# Shaping a Minibinder to the Helical Surface of GrpE

The binder in this example covers a largely helical surface of protein GrpE from the Microgenomates group. Leucine and valine side chains form a nonpolar patch there, bordered by lysine, aspartate and glutamate.

The target sequence is: MRSNTKTDDEPEEKVNDEVKEVGEEYKEKYFRALADYQNLEKQTQSWKEEFVQYANLGLVEKLLEVLDDLEKAQEHIKDEGLQLVINKLKNTLRDESVGEVELEGKEYDPKEAEAVSTEAGEEDNIVTRVLQKGYSMKDKIIRPGKVIVSIKS

The starting design, a three-helix minibinder of 63 residues, is: SLKEIMIFIITYLIENPDLNDPEYIKGAKKMYKVVKDYNSNGDEELDRLLERLEKILKEAEQQ

Structure prediction before any mutation:
């Protein structure tokens, strides 16, 4: 049986160019898929890190109450051992990016503090006393302070 | 770490009891609850410290 020779004799260079072109297309799809996977993995890792920090927030909030109590006790006890505990707790909180919000003498900001009362002062809306310290974690307020705010009579 | 500071504080409270000071009792009870709630997975070192602090607090209540 003599079939009509269907020539697949595209020039050898042209056939090689088609194979290269198809191979390069598969390479490009592979690298796009790899990049997409790597972006998703990076996003997933970012979400995991944020979730872990949020899970610690409840513990941090409770430890801030402990810190308040220890500092109050130290005003009377004045014990060197207790001061070491207070300093260690403050340093540990700082390592977790927890810092005290500066409130005294500044203009009252309801995002940073709760005004529990007012008193007469030279200017309106100035924090005159800090009854409970405020704290931030990574620049977010995690506990507003409790303050007394001035009213110009 | 947060675990390490909890061990440090609770150890201080155990080693420096002041059963006649209401602020000590209040602080110790608060710290007990903080550590107990944290220790849901039953860390043995924390459990031993919790048991020691609980004994101190129970003795204070009986006075």
């Amino acid at each position: 049986m003599r079939s009509n020779t269907k020539t697949d004799d595209e020039p050898e260079e042209k056939v090689n160019d088609e194979v290269k072109e198809v191979g390069e297309e598969y390479k490009e799809k592979y690298f796009r898929a790899l990049a997409d996977y790597q972006n998703l993995e990076k996003q997933t890792q970012s979400w995991k890190e944020e979730f872990v920090q949020y899970a610690n927030l409840g513990l941090v909030e409770k430890l801030l109450e402990v810190l308040d109590d220890l500092e109050k006790a130290q005003e009377h006890i004045k014990d060197e051992g207790l001061q070491l505990v207070i300093n260690k707790l403050k340093n540990t909180l700082r390592d977790e990016s927890v810092g005290e919000v500066e409130l005294e003498g500044k203009e009252y900001d309801p995002k940073e503090a709760e005004a529990v009362s007012t008193e007469a002062g030279e200017e309106d809306n100035i924090v005159t006393r800090v009854l409970q310290k405020g704290y931030s974690m990574k620049d977010k307020i995690i506990r507003p302070g409790k303050v007394i705010v001035s009213i110009k009579s | 770490s947060l675990k390490e500071i909890m061990i440090f504080i609770i150890t201080y409270l155990i080693e420096n009891p002041d059963l006649n000071d209401p602020e000590y009792i209040k602080g110790a009870k608060k710290m007990y609850k903080v550590v107990k709630d944290y220790n849901s997975n039953g860390d043995e070192e924390l459990d031993r410290l919790l048991e020691r602090l609980e004994k101190i607090l129970k003795e204070a209540e009986q006075q």

All structures and binding outcomes here are computed, not measured, and may be mistaken. Each trial makes one or more replacements in the baseline, the best design so far, and is compared with it. Replacements always refer to the binder.

## Contacts along helices 1 and 2

Trial 1 makes L2V/I5V/D37N. Binder Leu2 rests on target Asn56, Leu59 and Glu96, Ile5 lies against target Lys88, Leu89 and Thr92, and Asp37 forms a salt bridge with target Lys62. Swap these in and the binder is predicted to end up much weaker. No reliable bound structure emerges. Shorter side chains and a lost charge pair could each contribute.

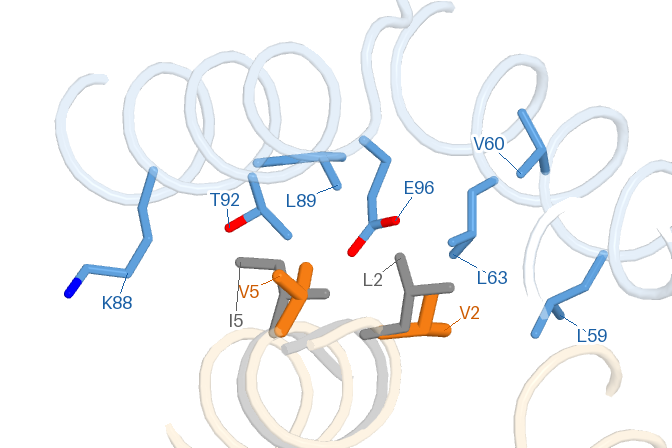
L2V/I5V near target Leu59, Leu89 and Thr92, with old side chains gray, new ones orange and target residues blue. Throughout, dashed lines are the polar contacts of just the one model drawn; some don't hold up in repeat predictions, and the text doesn't count them.

Trial 2 makes F8Y/K30R/V34D. Binder Phe8 touches target Val85 and Lys88, Lys30 lies along target Glu65 and Val66 while pairing with Asp69, and Val34 meets target Lys62. Predicted binding worsens sharply, and the binder's placement becomes uncertain. Aspartate, costly to bury and poor at forming helices, is a plausible cause, though it is not tested alone.

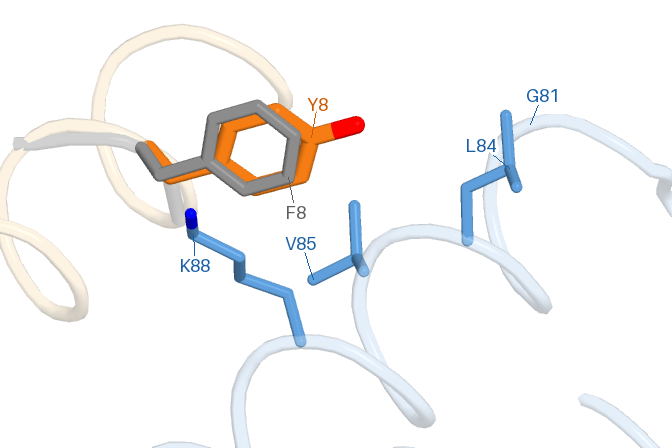
F8Y, laid onto the earlier pose, beside target Val85 and Lys88.

Trial 3 makes M6S/I9W/Y38G. Binder Met6 and Tyr38 both contact target Leu59, and Ile9 contacts target Leu89. For binding to the target, the set is predicted to be very harmful. The new contacts cannot be assigned, but serine and glycine probably uncover target Leu59, while tryptophan may crowd its neighbours.

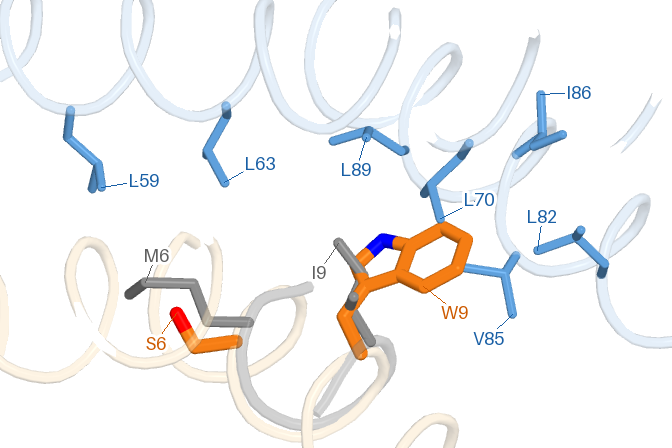
M6S/I9W, laid onto the earlier pose, near target Leu59, Val85 and Leu89.

Trial 4 makes K26E, where binder Lys26 only grazes target Asp69. With glutamate swapped in, the model gives a weaker binder with no dependable pose. Repulsion between the acids is the likely reason, since charges can interact without close packing.

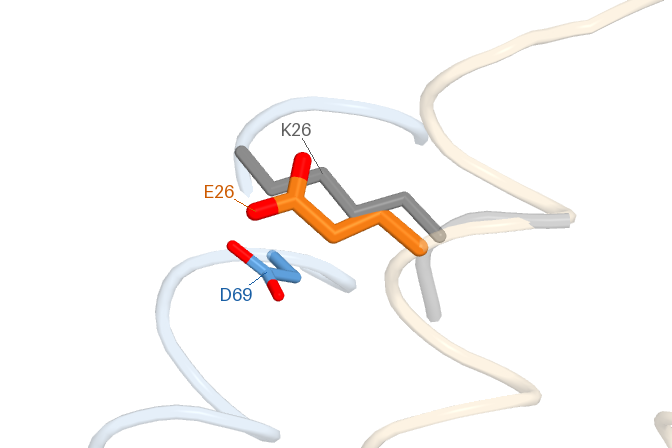
K26E beside target Asp69.

Trial 5 makes I9P, replacing the binder isoleucine that rests on target Leu89. Computed binding falls steeply, and no trustworthy complex forms. Proline lacks the backbone amide hydrogen that a helix uses for hydrogen bonding, so it probably distorts helix 1 as well as changing the contact.

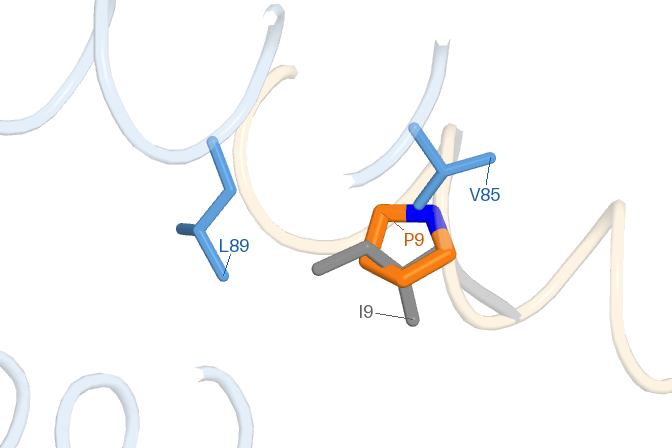
I9P, laid onto the earlier pose, near target Val85 and Leu89.

## The aromatic residues of helix 1 and their neighbours

Trial 6 makes Y12V/K30S/Y38L. Binder Tyr12 hydrogen-bonds to target Asp79 and covers Gly81, Leu82 and Val85. Binder Lys30 pairs with target Asp69, and Tyr38 touches target Leu59. The combination is predicted to do great harm to binding and leaves the pose unresolved. Two rings and a positive charge disappear together, so their effects cannot be separated.

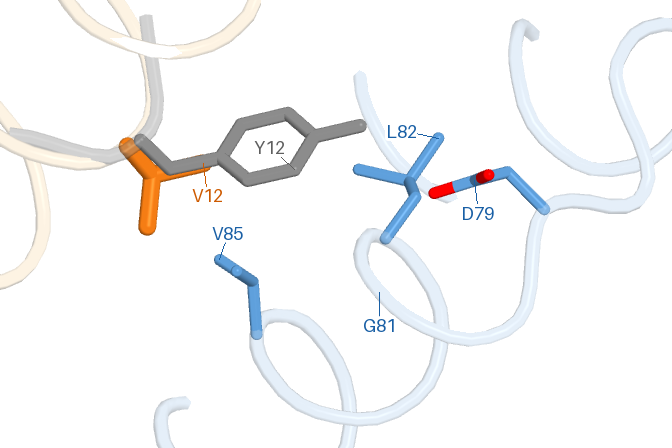
Y12V, laid onto the earlier pose, near target Asp79, Leu82 and Val85.

Trial 7 makes I5E/F8K/K58E. Binder Ile5 and Phe8 together cover target Val85, Lys88, Leu89 and Thr92, whereas binder Lys58 has no lasting contact. Swap in all three and the expected result is a far weaker binder, with no well-defined placement. Putting charges against a largely nonpolar surface probably costs them water without adequate compensation.

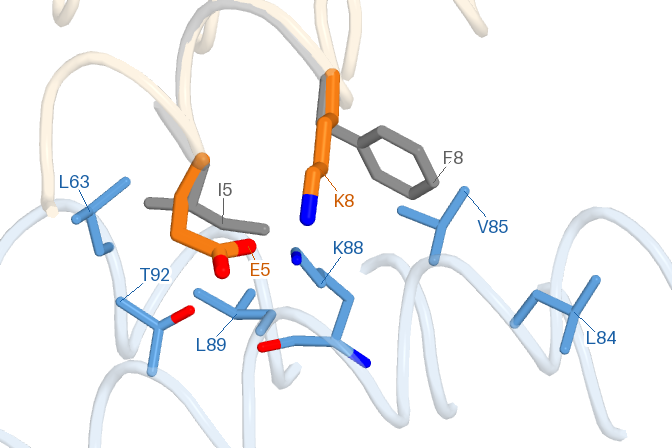
I5E/F8K, laid onto the earlier pose, near target Val85, Lys88 and Leu89.

Trial 8 makes Y12M, changing only the binder tyrosine that reaches target Asp79. Modelled binding worsens greatly, and the complex is uncertain. Methionine is large and nonpolar, so the result suggests that this site needs the ring, the hydroxyl or both.

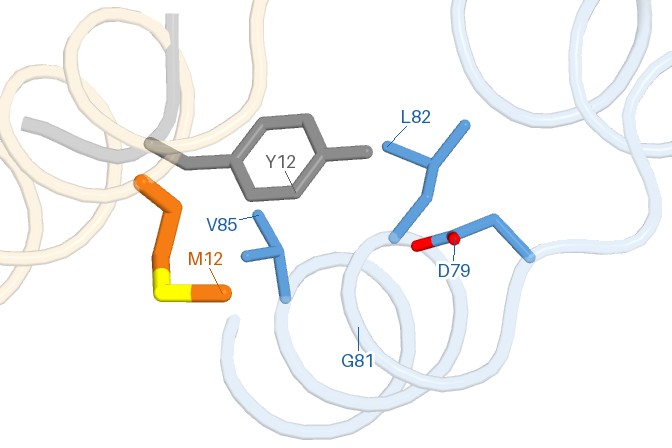
Y12M beside target Asp79, Gly81, Leu82 and Val85.

Trial 9 makes M6L/Y12F/K26L. Binder Met6 touches target Leu59, Tyr12 bonds to target Asp79, and Lys26 brushes target Asp69. For predicted binding, these replacements are severely damaging. No credible pose is available to show which matters most, although phenylalanine cannot make the tyrosine's hydrogen bond.

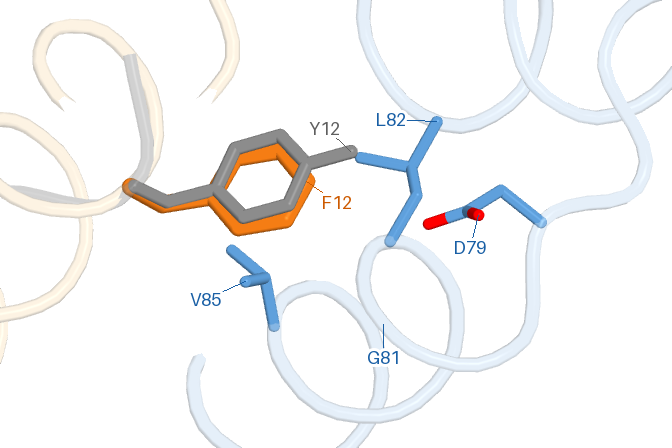
Y12F from the triple variant, laid onto the earlier pose, near target Asp79 and Leu82.

Trial 10 makes Y12F alone, at the binder ring that covers target Gly81, Leu82 and Val85 and bonds to Asp79. The binder ends up far weaker in the prediction and cannot be placed reliably. Only the hydroxyl has been removed, which points to its hydrogen bond as an anchor of the starting design and fits the valine and methionine results.

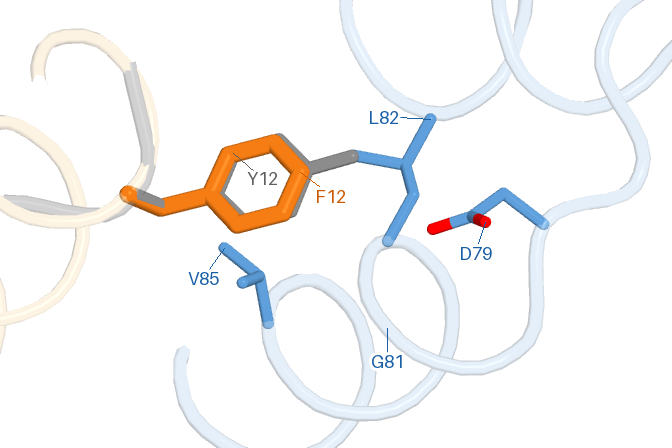
Y12F alone, laid onto the earlier pose, near target Asp79, Gly81 and Val85.

## The nonpolar patch and its rim

Trial 11 makes V34I, still in the starting design, where binder Val34 leans on target Lys62. Predicted binding improves greatly, and this variant becomes the baseline. Ile34 keeps the same partner, while binder Met31 loses its contact with target Val66, so the contacts do not explain the gain. Isoleucine may fill space better or stabilize helix 2.

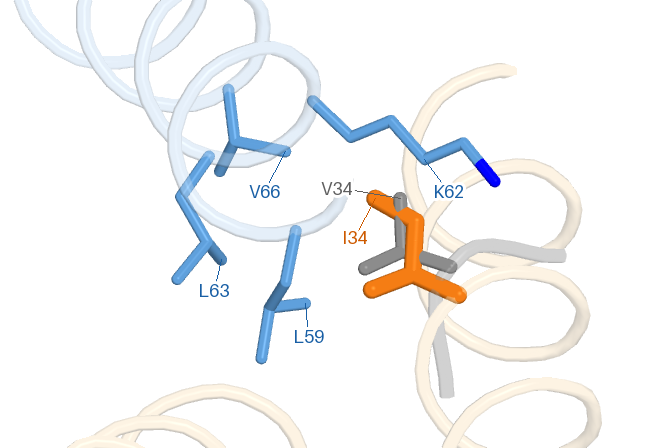
V34I among target Leu59, Lys62, Leu63 and Val66.

Trial 12 makes L2F/I9L/Y12F. Binder Leu2 touches target Asn56, Leu59 and Glu96, and Ile9 touches target Leu89. In this baseline, binder Tyr12 rests on target Leu82 and Val85 without an evident hydrogen bond. The set is computed to be very harmful to binding. The binder shifts, and Phe2 meets target Leu59, Leu63 and Glu96, but binder Leu9 and Phe12 hold no steady contact. That stretch of helix 1 seems to lose its seating.

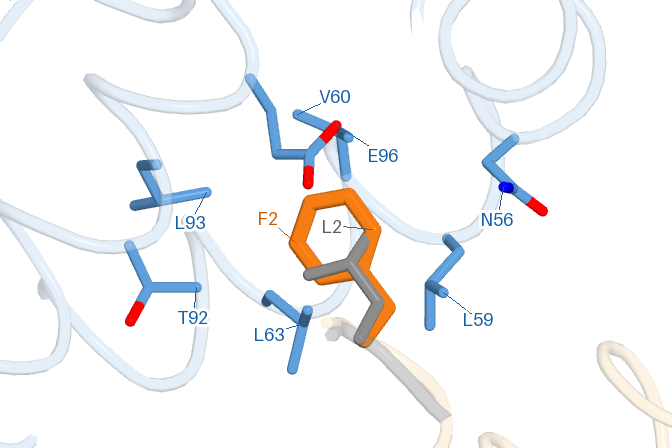
L2F, with the old binder laid onto the new pose, near target Leu59, Leu63 and Glu96.

Trial 13 makes F8W/I9V/K30A. Binder Phe8 lies on target Val85 and Lys88, Ile9 meets target Leu89, and Lys30 pairs with target Asp69. Swap these in and a much weaker binder is predicted, with its position undetermined. A bulkier ring, a shorter nonpolar side chain and a missing salt bridge are all possible causes.

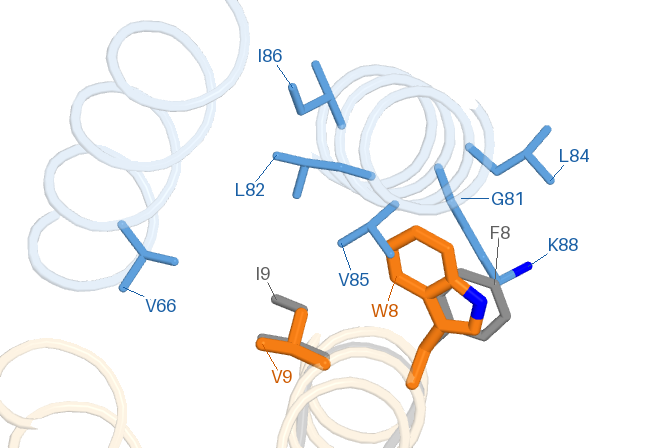
F8W/I9V, laid onto the earlier pose, near target Leu82, Val85 and Lys88.

## Helix 3, the first loop and the central face

Trial 14 makes I14V/D18Q/L46I, in helix 1, the following loop and helix 3 respectively. None of the old residues touches the target consistently. Modelled binding improves greatly, and all three replacements join V34I in the baseline.

In the shifted pose, binder Gln18 reaches target Ile77, and Ile46 meets target Thr44 and Trp47, while binder Val14 still has no steady partner. Binder Tyr12 gains a hydrogen bond to the backbone of target Leu82, and binder Asp21 touches target Ala73 and hydrogen-bonds to His76. The gain probably reflects this broader fit, and no single replacement can take the credit.

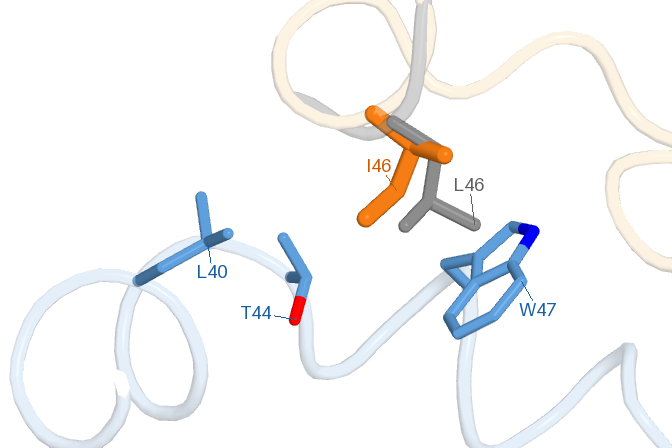
L46I, with the old binder laid onto the new pose, near target Leu40, Thr44 and Trp47.

Trial 15 makes Q18D/M31F/I34V. Binder Gln18 touches target Ile77, Met31 now lies on target Leu63 and Val66, and Ile34 meets target Lys62. For binding, the combination is predicted to be harmful. Phe31 and Val34 keep those partners, but Asp18 disengages. As the pose moves, binder Leu2 leaves target Asn56, Leu59 and Glu96. These losses apparently outweigh new contacts from binder Ile9 to target Val85 and from binder Asp37 to target Lys62.

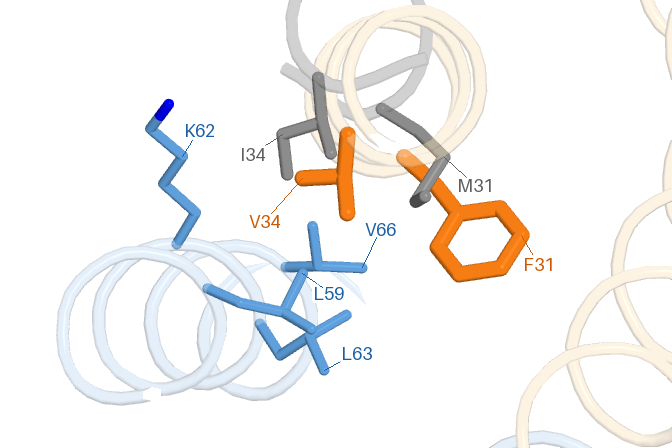
M31F/I34V beside target Lys62, Leu63 and Val66.

Trial 16 makes I5E/M31F/Y38G. Binder Ile5 contacts target Lys88, Leu89 and Thr92, and Met31 contacts target Leu63 and Val66. Binder Tyr38 sits against target Phe51, Tyr54 and Leu59, hydrogen-bonding to Tyr54. With these swapped in, the binder is expected to be weaker.

Glu5 forms a salt bridge with target Lys88 but gives up Leu89 and Thr92. Binder Phe31 retains its partners, and Gly38 has none. The pose shifts, again releasing binder Leu2, although Ile9 gains target Val85 and Ile34 gains target Leu63. The new charge pair seems too little to repay the lost packing.

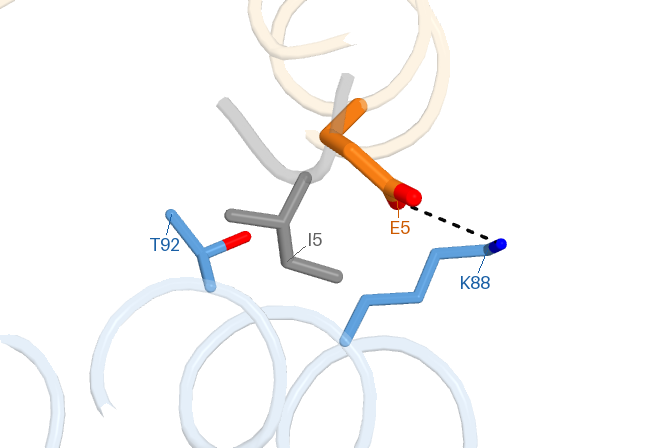
I5E, with the old binder laid onto the new pose, near target Lys88 and Thr92.

## The polar margins

Trial 17 makes E4R/N16R/E23K. Binder Glu4 touches target Tyr37 near Glu41, Asn16 meets target Lys29, and Glu23 lies on target Lys72 and Ala73 near Asp69. Predicted binding worsens, even though acids are removed from beside acids. Binder Arg4 and Arg16 find no stable partners, while Lys23 keeps its packing. In the altered pose, binder Asp21 and Gly27 lose hydrogen bonds to target His76 and Asp69 respectively, and binder Tyr24 leaves target Ala73. The new positive charges may be repelled by the nearby target lysines.

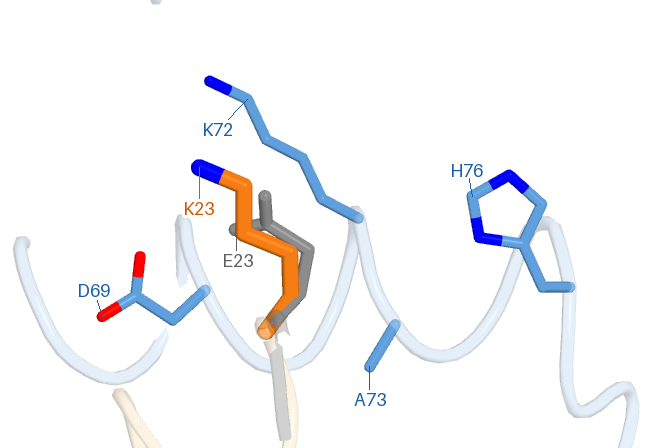
E23K near target Asp69, Lys72, Ala73 and His76.

Trial 18 makes E15H, where binder Glu15 sits close to the similarly charged target Asp36. For computed binding, the replacement is essentially inconsequential, and the baseline stays. His15 makes no persistent contact, and the repulsion it removes is probably mild.

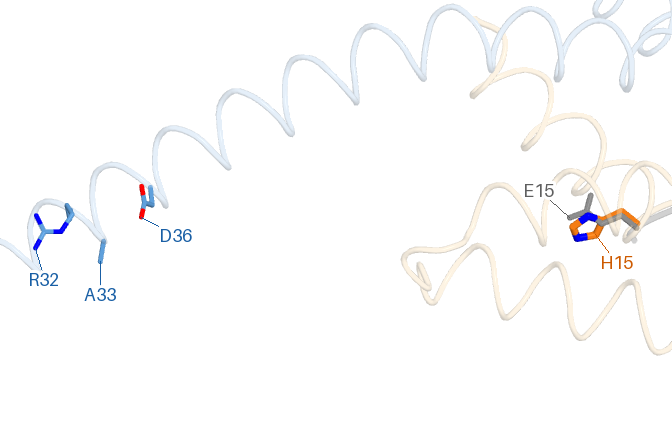
E15H near target Arg32, Ala33 and Asp36.

Trial 19 makes N39K, where the binder's loop residue Asn39 just skims target Trp47. Swap in lysine and the design is predicted to bind much like the baseline, so the replacement is not kept. Lys39 has no regular partner. The pose adjusts, with binder Ile34 reaching target Leu63 and binder Tyr38 bonding to the backbone of target Leu59, apparently for no net benefit.

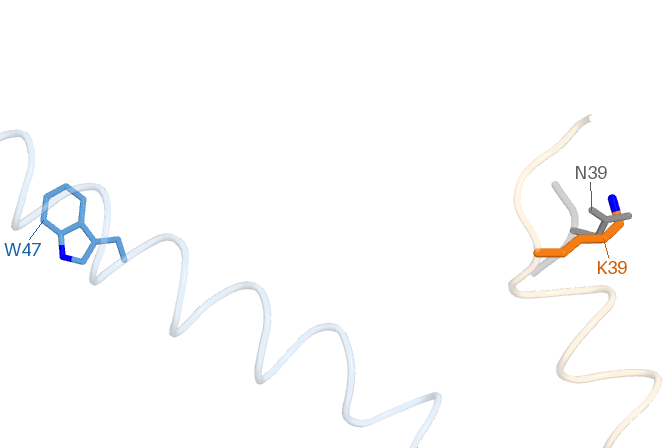
N39K beside target Trp47.

## The whole interface

The best design overall comes from trial 14 and carries I14V/D18Q/V34I/L46I. It is predicted to bind far better than the starting design, and its interface is modelled with confidence.

Its sequence is: SLKEIMIFIITYLVENPQLNDPEYIKGAKKMYKIVKDYNSNGDEEIDRLLERLEKILKEAEQQ

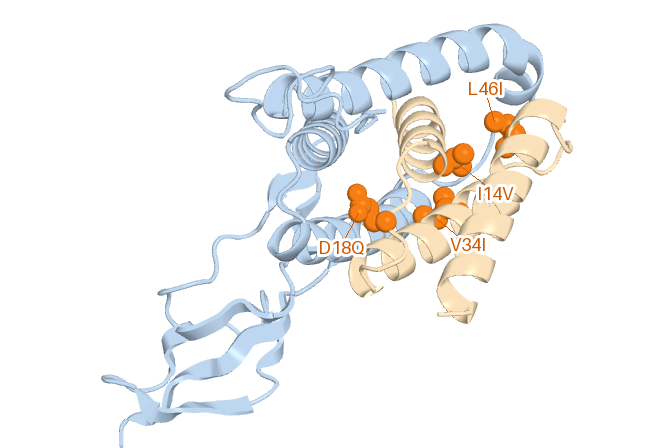
The final complex, with the target pale blue, the binder pale orange and the I14V/D18Q/V34I/L46I side chains as orange spheres.

The predictions favor a nonpolar face on binder helix 1, where Leu2, Ile5, Met6, Phe8 and Ile9 cover the patch around target Leu59, Val85 and Leu89. Binder position 12 calls for tyrosine, whose hydroxyl can reach target Asp79, and position 34 does better with isoleucine than valine against target Lys62. These two preferences rest on single replacements and are the best supported.

Combined replacements suggest keeping binder Lys30 opposite target Asp69 and binder Tyr38 against target Phe51, Tyr54 and Leu59. They also favor binder Val14, Gln18 and Ile46 as a group, which extends the interface to target Ile77, Thr44 and Trp47.

The predictions argue against proline at binder position 9, an acid at position 26, and sets of replacements that shrink or charge the nonpolar face. Relieving like-charge pairs at the margins brings no predicted gain in these trials. What the models favor on this surface is close nonpolar packing, bordered by well-placed hydrogen bonds.